# Nanobody variants against an RT0821/Lpp0805 family surface protein

The target was an RT0821/Lpp0805 family surface protein from Cupriavidus.

Target sequence: MTSRNLLTALALCATLSGVTTPVDAYFEHPLSGTVIGSMNKTEKDELLRAVNGVLDDGADRTAVPWSYPATGSRTEIKGKLTPIKSTTDQGQSCRQLNIRLQRAQKSGNWTGWFCKQSDGRWLSRKVPN

Starting nanobody, numbered sequentially along the chain: EVQLVESGGGLVQPGGSLRLSCAASGFTVSDYDMAWFRQAPGKEREGVSGISSFFGSTYYADSVKGRFTISSDNAKNTVYLQMNSLRPEDTAVYYCARSDYFSPEGFFSSPFDYWGKGTLVTVSS

Computed backbone of the complex, before any changes:
Amino acid sequence: MTSRNLLTALALCATLSGVTTPVDAYFEHPLSGTVIGSMNKTEKDELLRAVNGVLDDGADRTAVPWSYPATGSRTEIKGKLTPIKSTTDQGQSCRQLNIRLQRAQKSGNWTGWFCKQSDGRWLSRKVPN
Amino acid sequence: EVQLVESGGGLVQPGGSLRLSCAASGFTVSDYDMAWFRQAPGKEREGVSGISSFFGSTYYADSVKGRFTISSDNAKNTVYLQMNSLRPEDTAVYYCARSDYFSPEGFFSSPFDYWGKGTLVTVSS
């Protein structure tokens, strides 16, 4: 599956826990239940596919709607993915992305930087202003 | 062409009610975050209420909670602000505005890209 590297970048811990932070930990408020924490693998895979598409091809300041339909007892997930800024840092293409999600009574709204690696993957890291 | 046209302003006594309308054209209201702002003479423009129809969420400034209600009619592509229990300090020009994303710093800190010309509300005896 071509999206497995995106799962590692967004849903799973990086191998360097002290230096690189898993993308989902960056996007969640530490004191409350989270939309991403409620998602199963299929739901996360589809979100990661949408995030990667927006990072690759989305225009800055243009919101891209995303959703995952209700299935059985699992409620619908709604989201908007908006690139904010694009820059070059340490020779990498980097983009600031706003991710807004809602599922039932849970919501999340995060902004973070992603930089494209030499292998084409987008990974979260800090970008100096 | 994106347009936002406010209507429903006027002169009303304290304690009265008004309903403002924001008719949108050139885009679908339910695809965006919509807000009402107001500006009183000599004051900075301030957020009043907002609606994110995509998420089904509404937002209110503390000064209007319980008195104002925002809603949308997607079939008419129109956002409404029902204003009850009006006070003299509600006197202002009211503006409708659109944003394509909600800022994490707060709904009213979002980058609103289109604004109506406003409708005047005067609350006076």
């Amino acid at each position: 599956m071509t999206s497995r590297n995106l799962l590692t970048a967004l849903a799973l811990c990086a191998t360097l826990s002290g230096v690189t932070t898993p993308v989902d930990a960056y996007f969640e408020h530490p004191l409350s239940g989270t939309v991403i924490g409620s998602m199963n693998k299929t739901e996360k895979d589809e979100l990661l596919r949408a995030v990667n598409g927006v990072l690759d091809d989305g225009a800055d300041r243009t919101a891209v709607p995303w959703s995952y339909p209700a299935t059985g007892s699992r409620t619908e997930i709604k989201g908007k993915l908006t690139p904010i800024k694009s820059t070059t840092d340490q020779g990498q293409s980097c983009r600031q992305l706003n991710i807004r999600l809602q599922r039932a009574q849970k919501s999340g709204n995060w902004t973070g930087w992603f930089c494209k690696q030499s292998d084409g993957r987008w990974l979260s890291r800090k970008v100096p202003n | 062409e994106v347009q936002l046209v406010e209507s429903g302003g006027g002169l009303v006594q304290p304690g009265g009610s008004l309903r403002l309308s924001c008719a949108a054209s050139g885009f679908t209201v339910s695809d965006y975050d919509m807000a009402w702002f107001r500006q009183a003479p000599g004051k900075e423009r301030e957020g009043v209420s907002g609606i994110s129809s995509f998420f089904g969420s509404t937002y209110y400034a503390d000064s209007v909670k319980g008195r104002f209600t925002i809603s949308s009619d997607n079939a008419k592509n129109t956002v409404y602000l029902q204003m009850n229990s009006l006070r003299p300090e509600d006197t202002a020009v009211y503006y409708c505005a659109r944003s394509d994303y909600f800022s994490p710093e707060g709904f009213f800190s979002s980058p609103f890209d289109y604004w109506g010309k406003g409708t005047l509300v005067t609350v006076s005896s």

All structures and effects on binding described here were computed, not measured.

1. Changing binder Phe55 to Gln in CDR2 gave a variant that underperformed the starting reference in silico. The ring had lain against target Lys78, Gly79, Lys80, Arg100 and Gln102. With glutamine, the binder could not be placed reliably, suggesting that the nonpolar stems of those long side chains needed a broad hydrophobic partner.

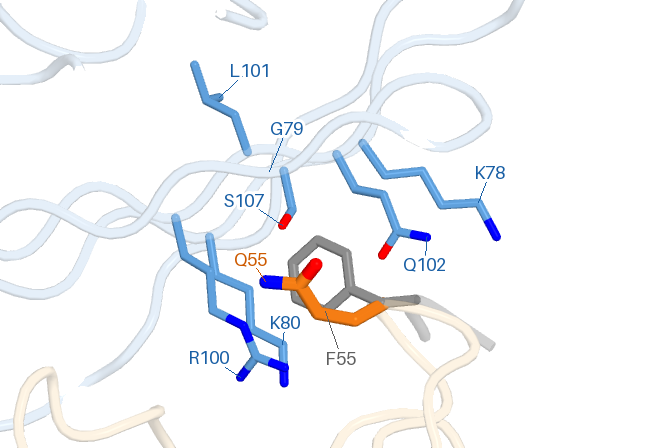
Phe55 to Gln, overlaid on the earlier pose near target Lys78, Lys80, Arg100 and Gln102, with the old side chain gray, the new orange and target residues blue. These views use one predicted model apiece and draw its polar contacts as dashes; some don't hold up in repeat predictions, and the text doesn't count them.

2. Asp31 to Tyr in CDR1, with Tyr101 to His in CDR3, outperformed the reference in silico and replaced it. Tyr31 kept the backbone hydrogen bond to target Lys80 and added packing on Pro65, while neighbouring binder Tyr32 engaged target Ala63. His101 still covered target Ile84 and Asn98, though not Thr82. Better CDR1 packing may explain the gain, but neither change was tested alone.

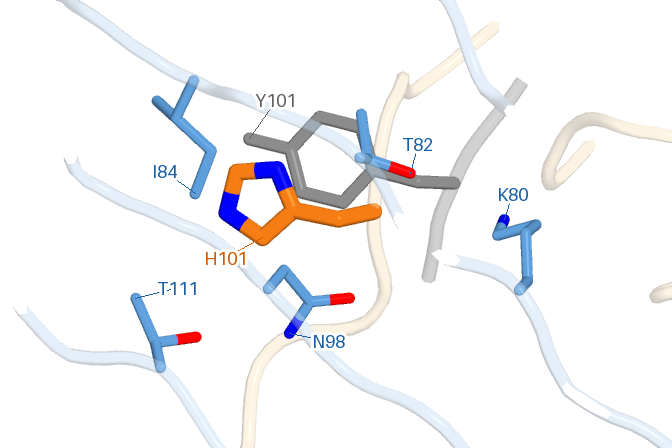
Tyr101 to His beside target Thr82, Ile84 and Asn98.

3. Phe55 to Gln, His101 to Gln and Phe102 to Asn together were far inferior by the score, and the binding mode became uncertain. All three rings had rested on the target, Phe102 against its Arg100. Losing Phe55 had already been costly by itself, and the other changes may have deepened the loss.

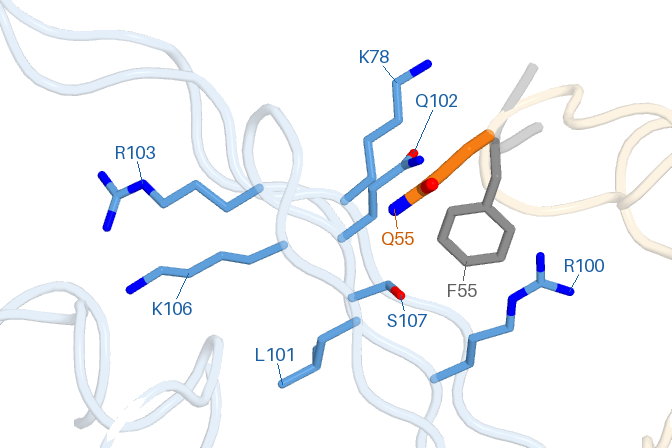
Phe55 to Gln, overlaid on the earlier pose near target Lys78, Arg100 and Gln102.

4. With Phe55 to Lys and Tyr114 to Phe, the binder was predicted to bind much more weakly. No reliable complex emerged. Tyr114 in CDR3 had only grazed target Arg61, so the likelier cause was replacing the Phe55 ring with a positive charge among the target's lysines and arginine.

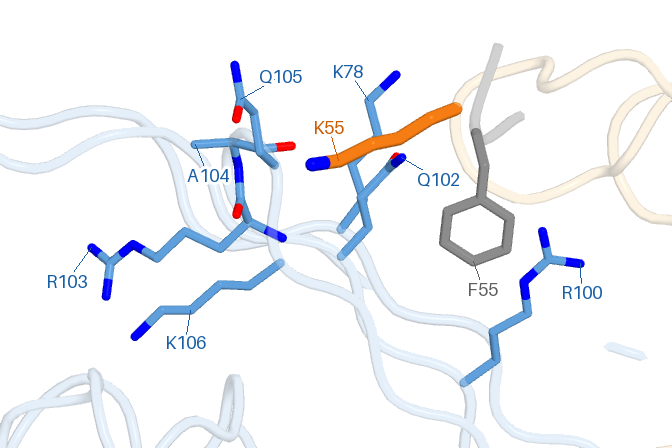
Phe55 to Lys, overlaid on the earlier pose near target Lys78, Arg100 and Gln102.

5. The variant carrying Ser57 to Thr, Pro104 to Leu and Asp113 to His underperformed badly in silico. Its placement was unresolved. Ser57 in CDR2 and Pro104 in CDR3 had made only marginal contacts, whereas Asp113 in CDR3 had formed a salt bridge with target Arg61. Losing that pair plausibly mattered, although the proline may also have shaped the loop.

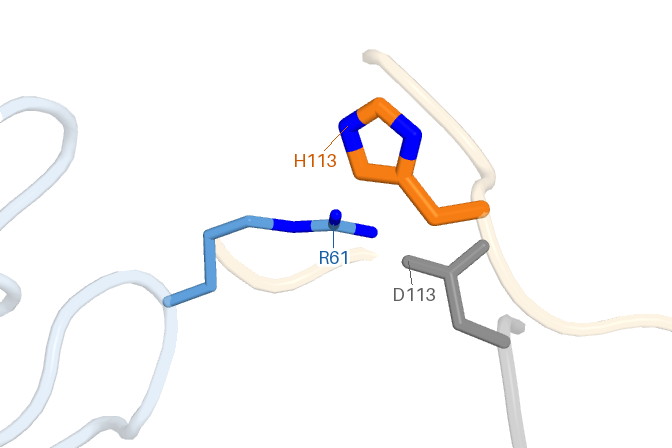
Asp113 to His beside target Arg61.

6. Tyr32 to Arg plus Asp100 to Val was far inferior by the score, with no dependable docking. Tyr32 had packed on target Ala63 and hydrogen-bonded to its backbone, and Asp100 in CDR3 had paired with target Arg61. Removing an acid while adding a base probably suited this positively charged loop poorly.

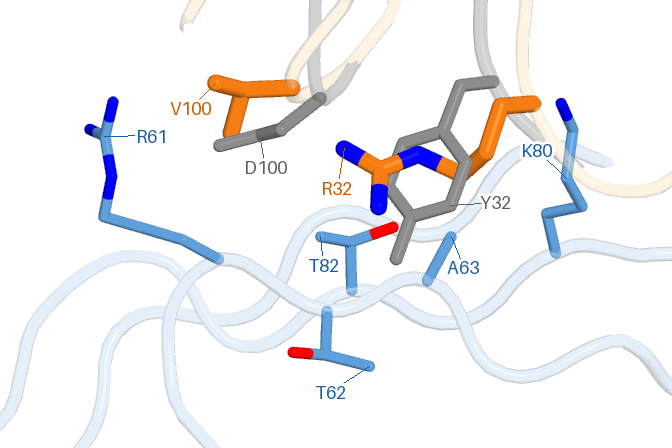
Tyr32 to Arg and Asp100 to Val near target Arg61, Ala63, Lys80 and Thr82.

7. His101 to Gly alone was predicted to bind much more weakly, and left the binder's position in doubt. Glycine had no side chain to cover target Ile84 and Asn98, as both histidine and tyrosine had done. It may also have made CDR3 too flexible.

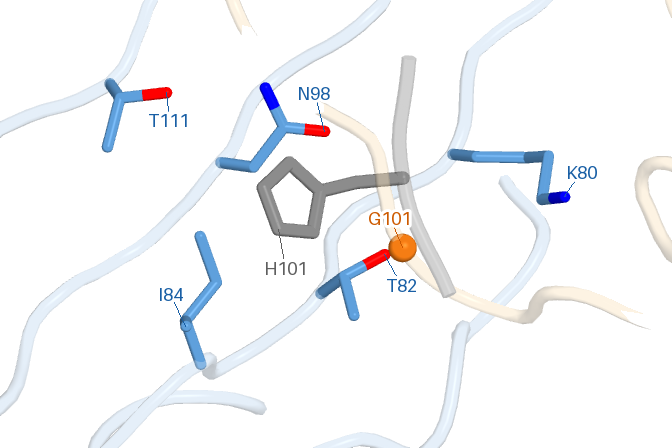
His101 to Gly near target Thr82, Ile84 and Asn98.

8. Tyr31 to Ile, Gly56 to Ser and Phe102 to Asp together were superior by the score and became the reference. Ile31 preserved the tyrosine's contacts, and Ser56 in CDR2, like the glycine, made no persistent contact. Asp102 kept the backbone hydrogen bond to target Asn109, added another to that residue and formed a salt bridge with target Arg100. Binder Asp100 also gained a backbone bond to target Thr82, and binder Pro104 settled against Asn109. No single change could be credited.

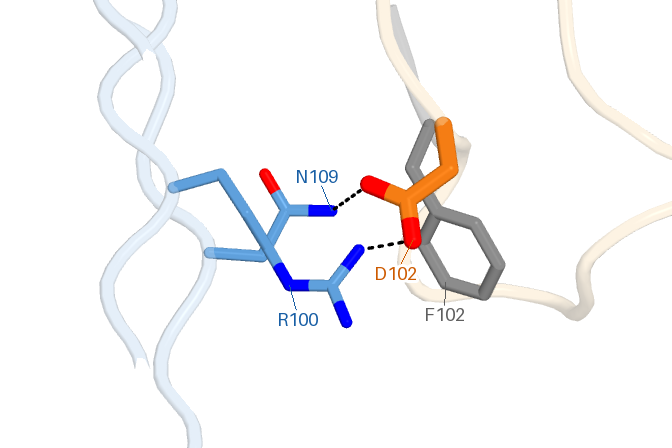
Phe102 to Asp beside target Arg100 and Asn109.

9. Combining Ile31 to Phe, Phe55 to Lys and His101 to Met underperformed by a wide margin in silico, yielding no trustworthy structure. Position 31 had already accommodated a ring against target Pro65. Suspicion therefore fell on the rings lost at 55 and 101, and on the added positive charge.

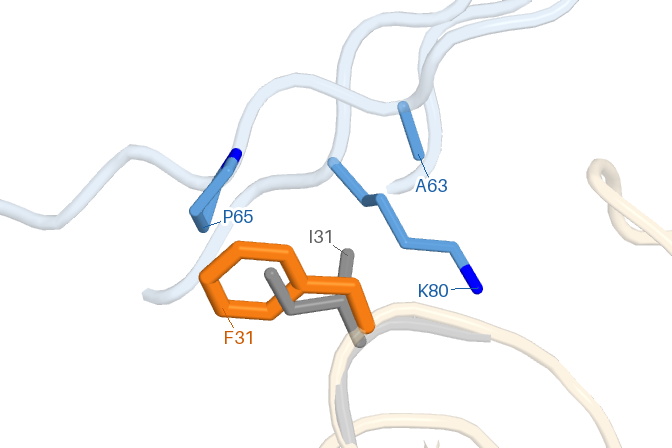
Ile31 to Phe, overlaid on the earlier pose near target Ala63, Pro65 and Lys80.

10. His101 to Asn with Tyr114 to Gly was far inferior by the score. The complex was poorly defined. Asparagine probably covered target Ile84 and Asn98 less well than a ring, though a glycine at 114, a position barely in reach of the target, could have loosened the base of CDR3.

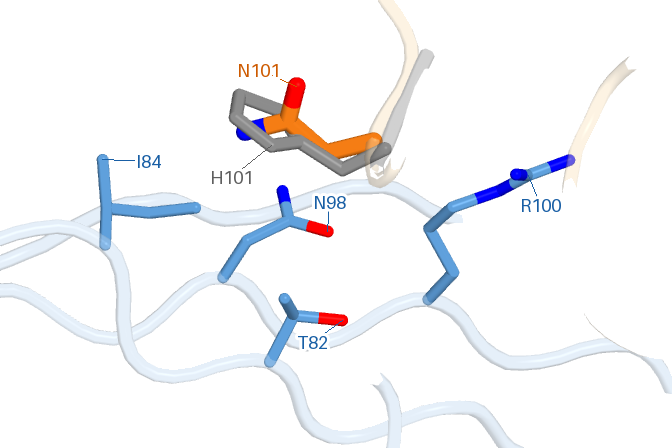
His101 to Asn near target Thr82, Ile84 and Asn98.

11. Much weaker binding was predicted for Ile31 to Val, Phe54 to Ile and Pro104 to Arg, and no pose was convincing. Phe54 in CDR2 had covered target Pro65, Lys78 and Gly79, a surface that a branched side chain might fit poorly. Trimming Ile31 beside Pro65 or replacing the proline against target Asn109 could also have contributed.

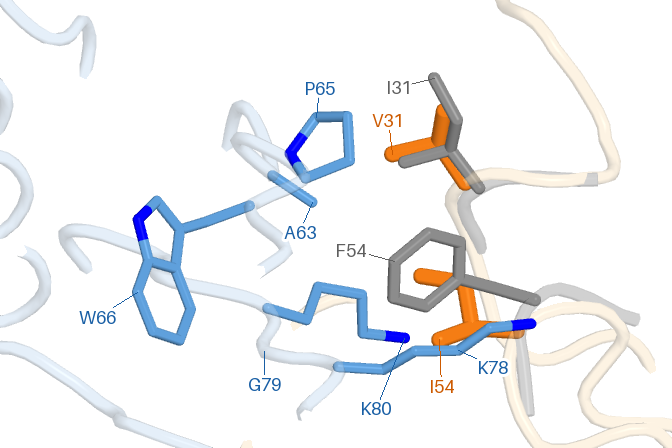
Phe54 to Ile and Ile31 to Val, overlaid on the earlier pose near target Pro65, Lys78 and Lys80.

12. Asp102 to Val, on its own, strongly outperformed the reference in silico and was carried forward. Valine gave up the packing and salt bridge with target Arg100, keeping only the backbone hydrogen bond to Asn109, while binder Asp100 gained a backbone bond to target Lys80. These contacts did not readily explain so large a gain. Perhaps the β-branched residue favored a better CDR3 conformation.

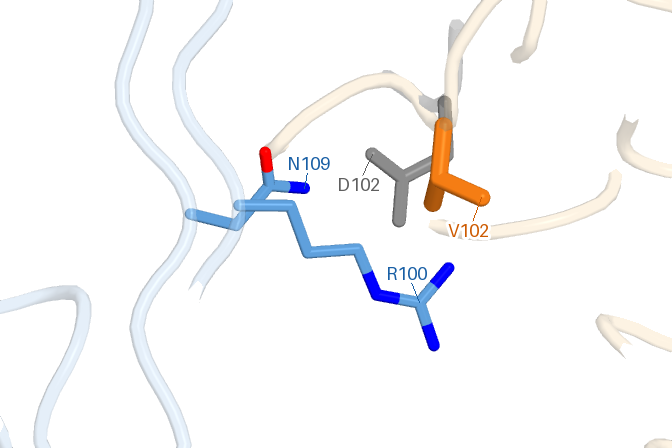
Asp102 to Val near target Arg100 and Asn109, with the old binder overlaid on the new pose.

13. The single change Phe54 to Asn was predicted to bind far more weakly, and the binder no longer docked reliably. A small amide presumably could not replace the flat ring over target Pro65, Lys78 and Gly79.

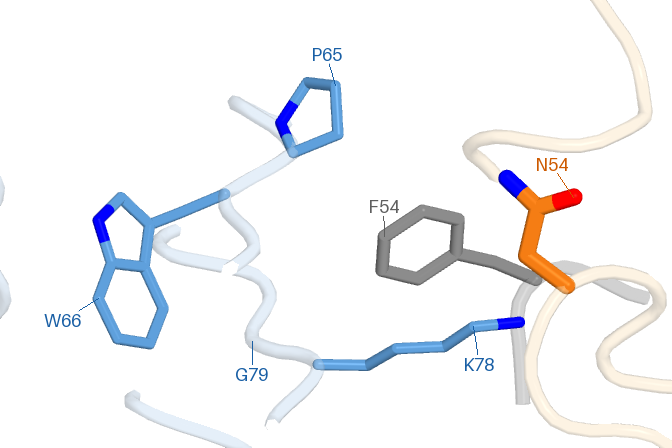
Phe54 to Asn, overlaid on the earlier pose near target Pro65, Lys78 and Gly79.

14. Tyr32 to Ser, Ser52 to Asp and Phe54 to Glu made a far inferior variant by the score. In CDR2, Asp52 traded a hydrogen bond to target Arg100 for salt bridges with Lys80 and Arg100. However, Ser32 lost target Ala63, and Glu54 packed only on Lys80. Backbone bonds from binder Phe55 and Asp100 disappeared, and binder Arg98 came close to the like-charged target Arg61. The new ion pairs apparently could not offset these losses.

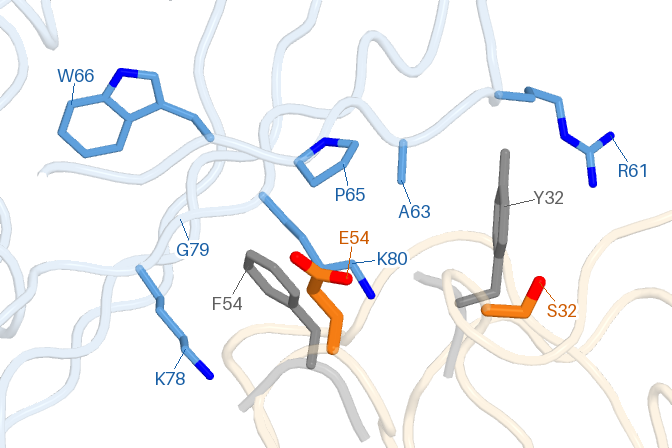
Phe54 to Glu and Tyr32 to Ser near target Ala63, Pro65, Lys78 and Lys80.

15. Phe55 to Thr together with Asp113 to Gln greatly underperformed in silico, with no settled binding mode. Threonine was probably too small to span the ring's site between target Lys78 and Arg100, and neutral glutamine could not retain the salt bridge to target Arg61.

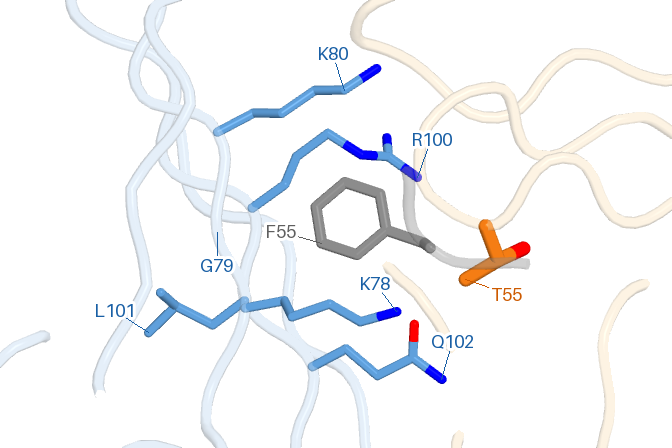
Phe55 to Thr near target Lys78, Lys80, Arg100 and Gln102.

16. Phe55 to Asp alone was predicted to bind much more weakly. The binder adopted a different pose, in which Asp55 made no lasting contact. An acid might seem suited to the target's basic residues here, but as with the other replacements, losing the ring's packing seemed to dominate.

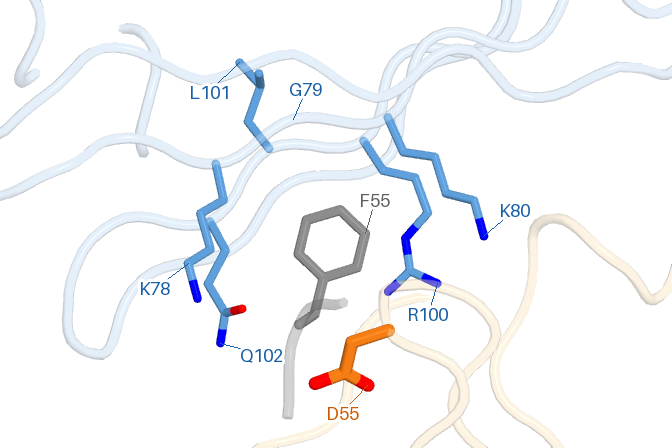
Phe55 to Asp near target Lys78, Lys80, Arg100 and Gln102.

17. His101 to Gly with Pro104 to Gly was markedly inferior by the score. Neither glycine held onto the target, and although binder Val102 now packed on target Asn98, binder Ser52 and Tyr59 lost their hydrogen bonds to target Arg100. Binder Asp100 also lost its backbone bond to target Lys80. A slacker CDR3 may have disturbed the wider interface.

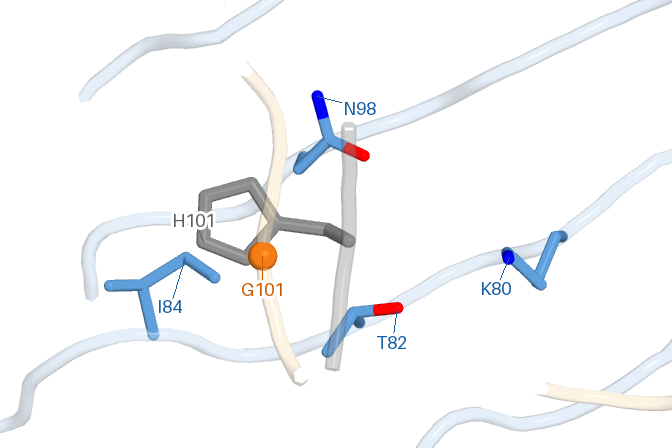
His101 to Gly near target Thr82, Ile84 and Asn98.

18. Asp33 to Glu, Ser57 to Ala and Asp100 to Gly underperformed severely in silico and gave no credible complex. Asp33 in CDR1 had bridged target Lys80 and Arg100, Ser57 had hydrogen-bonded to that arginine, and binder Asp100 had engaged target Arg61, Lys80 and Thr82. Lengthening one acid and removing two polar side chains probably disrupted this network, though the individual costs were unknown.

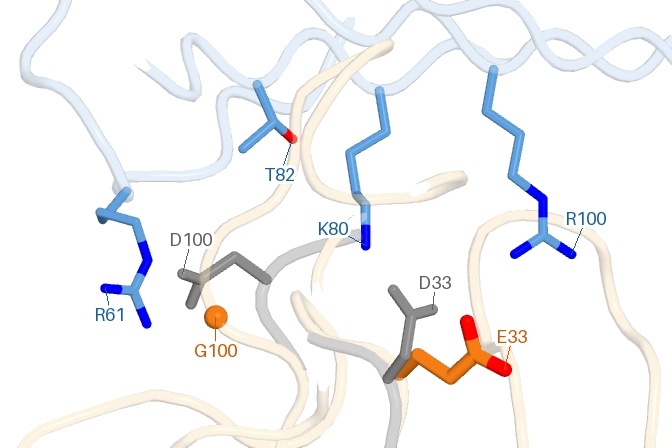
Asp100 to Gly and Asp33 to Glu, overlaid on the earlier pose near target Arg61, Lys80, Thr82 and Arg100.

The best design was variant 12, which had a confidently modelled interface and was predicted to bind far more tightly than the start. It carried Asp31 to Ile, Gly56 to Ser, Tyr101 to His and Phe102 to Val.

Final sequence: EVQLVESGGGLVQPGGSLRLSCAASGFTVSIYDMAWFRQAPGKEREGVSGISSFFSSTYYADSVKGRFTISSDNAKNTVYLQMNSLRPEDTAVYYCARSDHVSPEGFFSSPFDYWGKGTLVTVSS

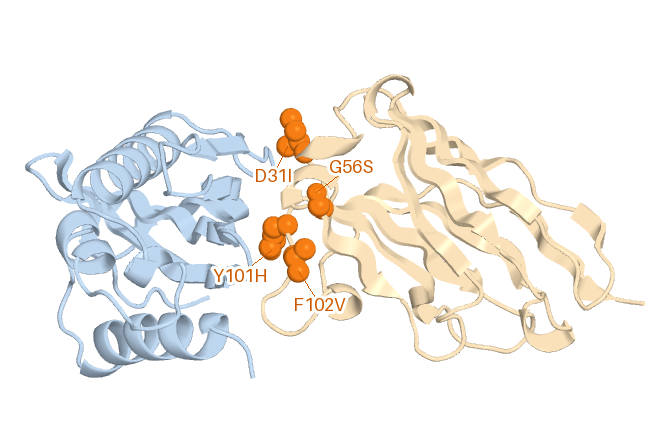
The final complex, with the target pale blue, the binder pale orange and side chains differing from the start as orange spheres.

Against this target, the predictions favored rings laid across the exposed strands: binder Phe54 over target Pro65, Lys78 and Gly79, Phe55 over the stems of Lys78, Lys80 and Arg100, and histidine or tyrosine at 101 over Ile84 and Asn98. Single changes supported the importance of all three positions. At binder position 102, valine was clearly preferred to aspartate, despite the lost salt bridge.

The best model also paired binder Asp33 with target Lys80 and Arg100, and binder Asp100 and Asp113 with target Arg61. Binder Ser52, Ser57 and Tyr59 hydrogen-bonded to target Arg100, while binder Ile31, Tyr32 and Pro104 packed on target Pro65, Ala63 and Asn109, respectively. Evidence for these positions was less direct, since none was changed alone.

The predictions argued against polar or charged replacements for the CDR2 phenylalanines, against glycine at 101 and, more tentatively, against adding positive charge. Even on this basic surface, they favored keeping aromatic packing over trading it for acids in CDR2.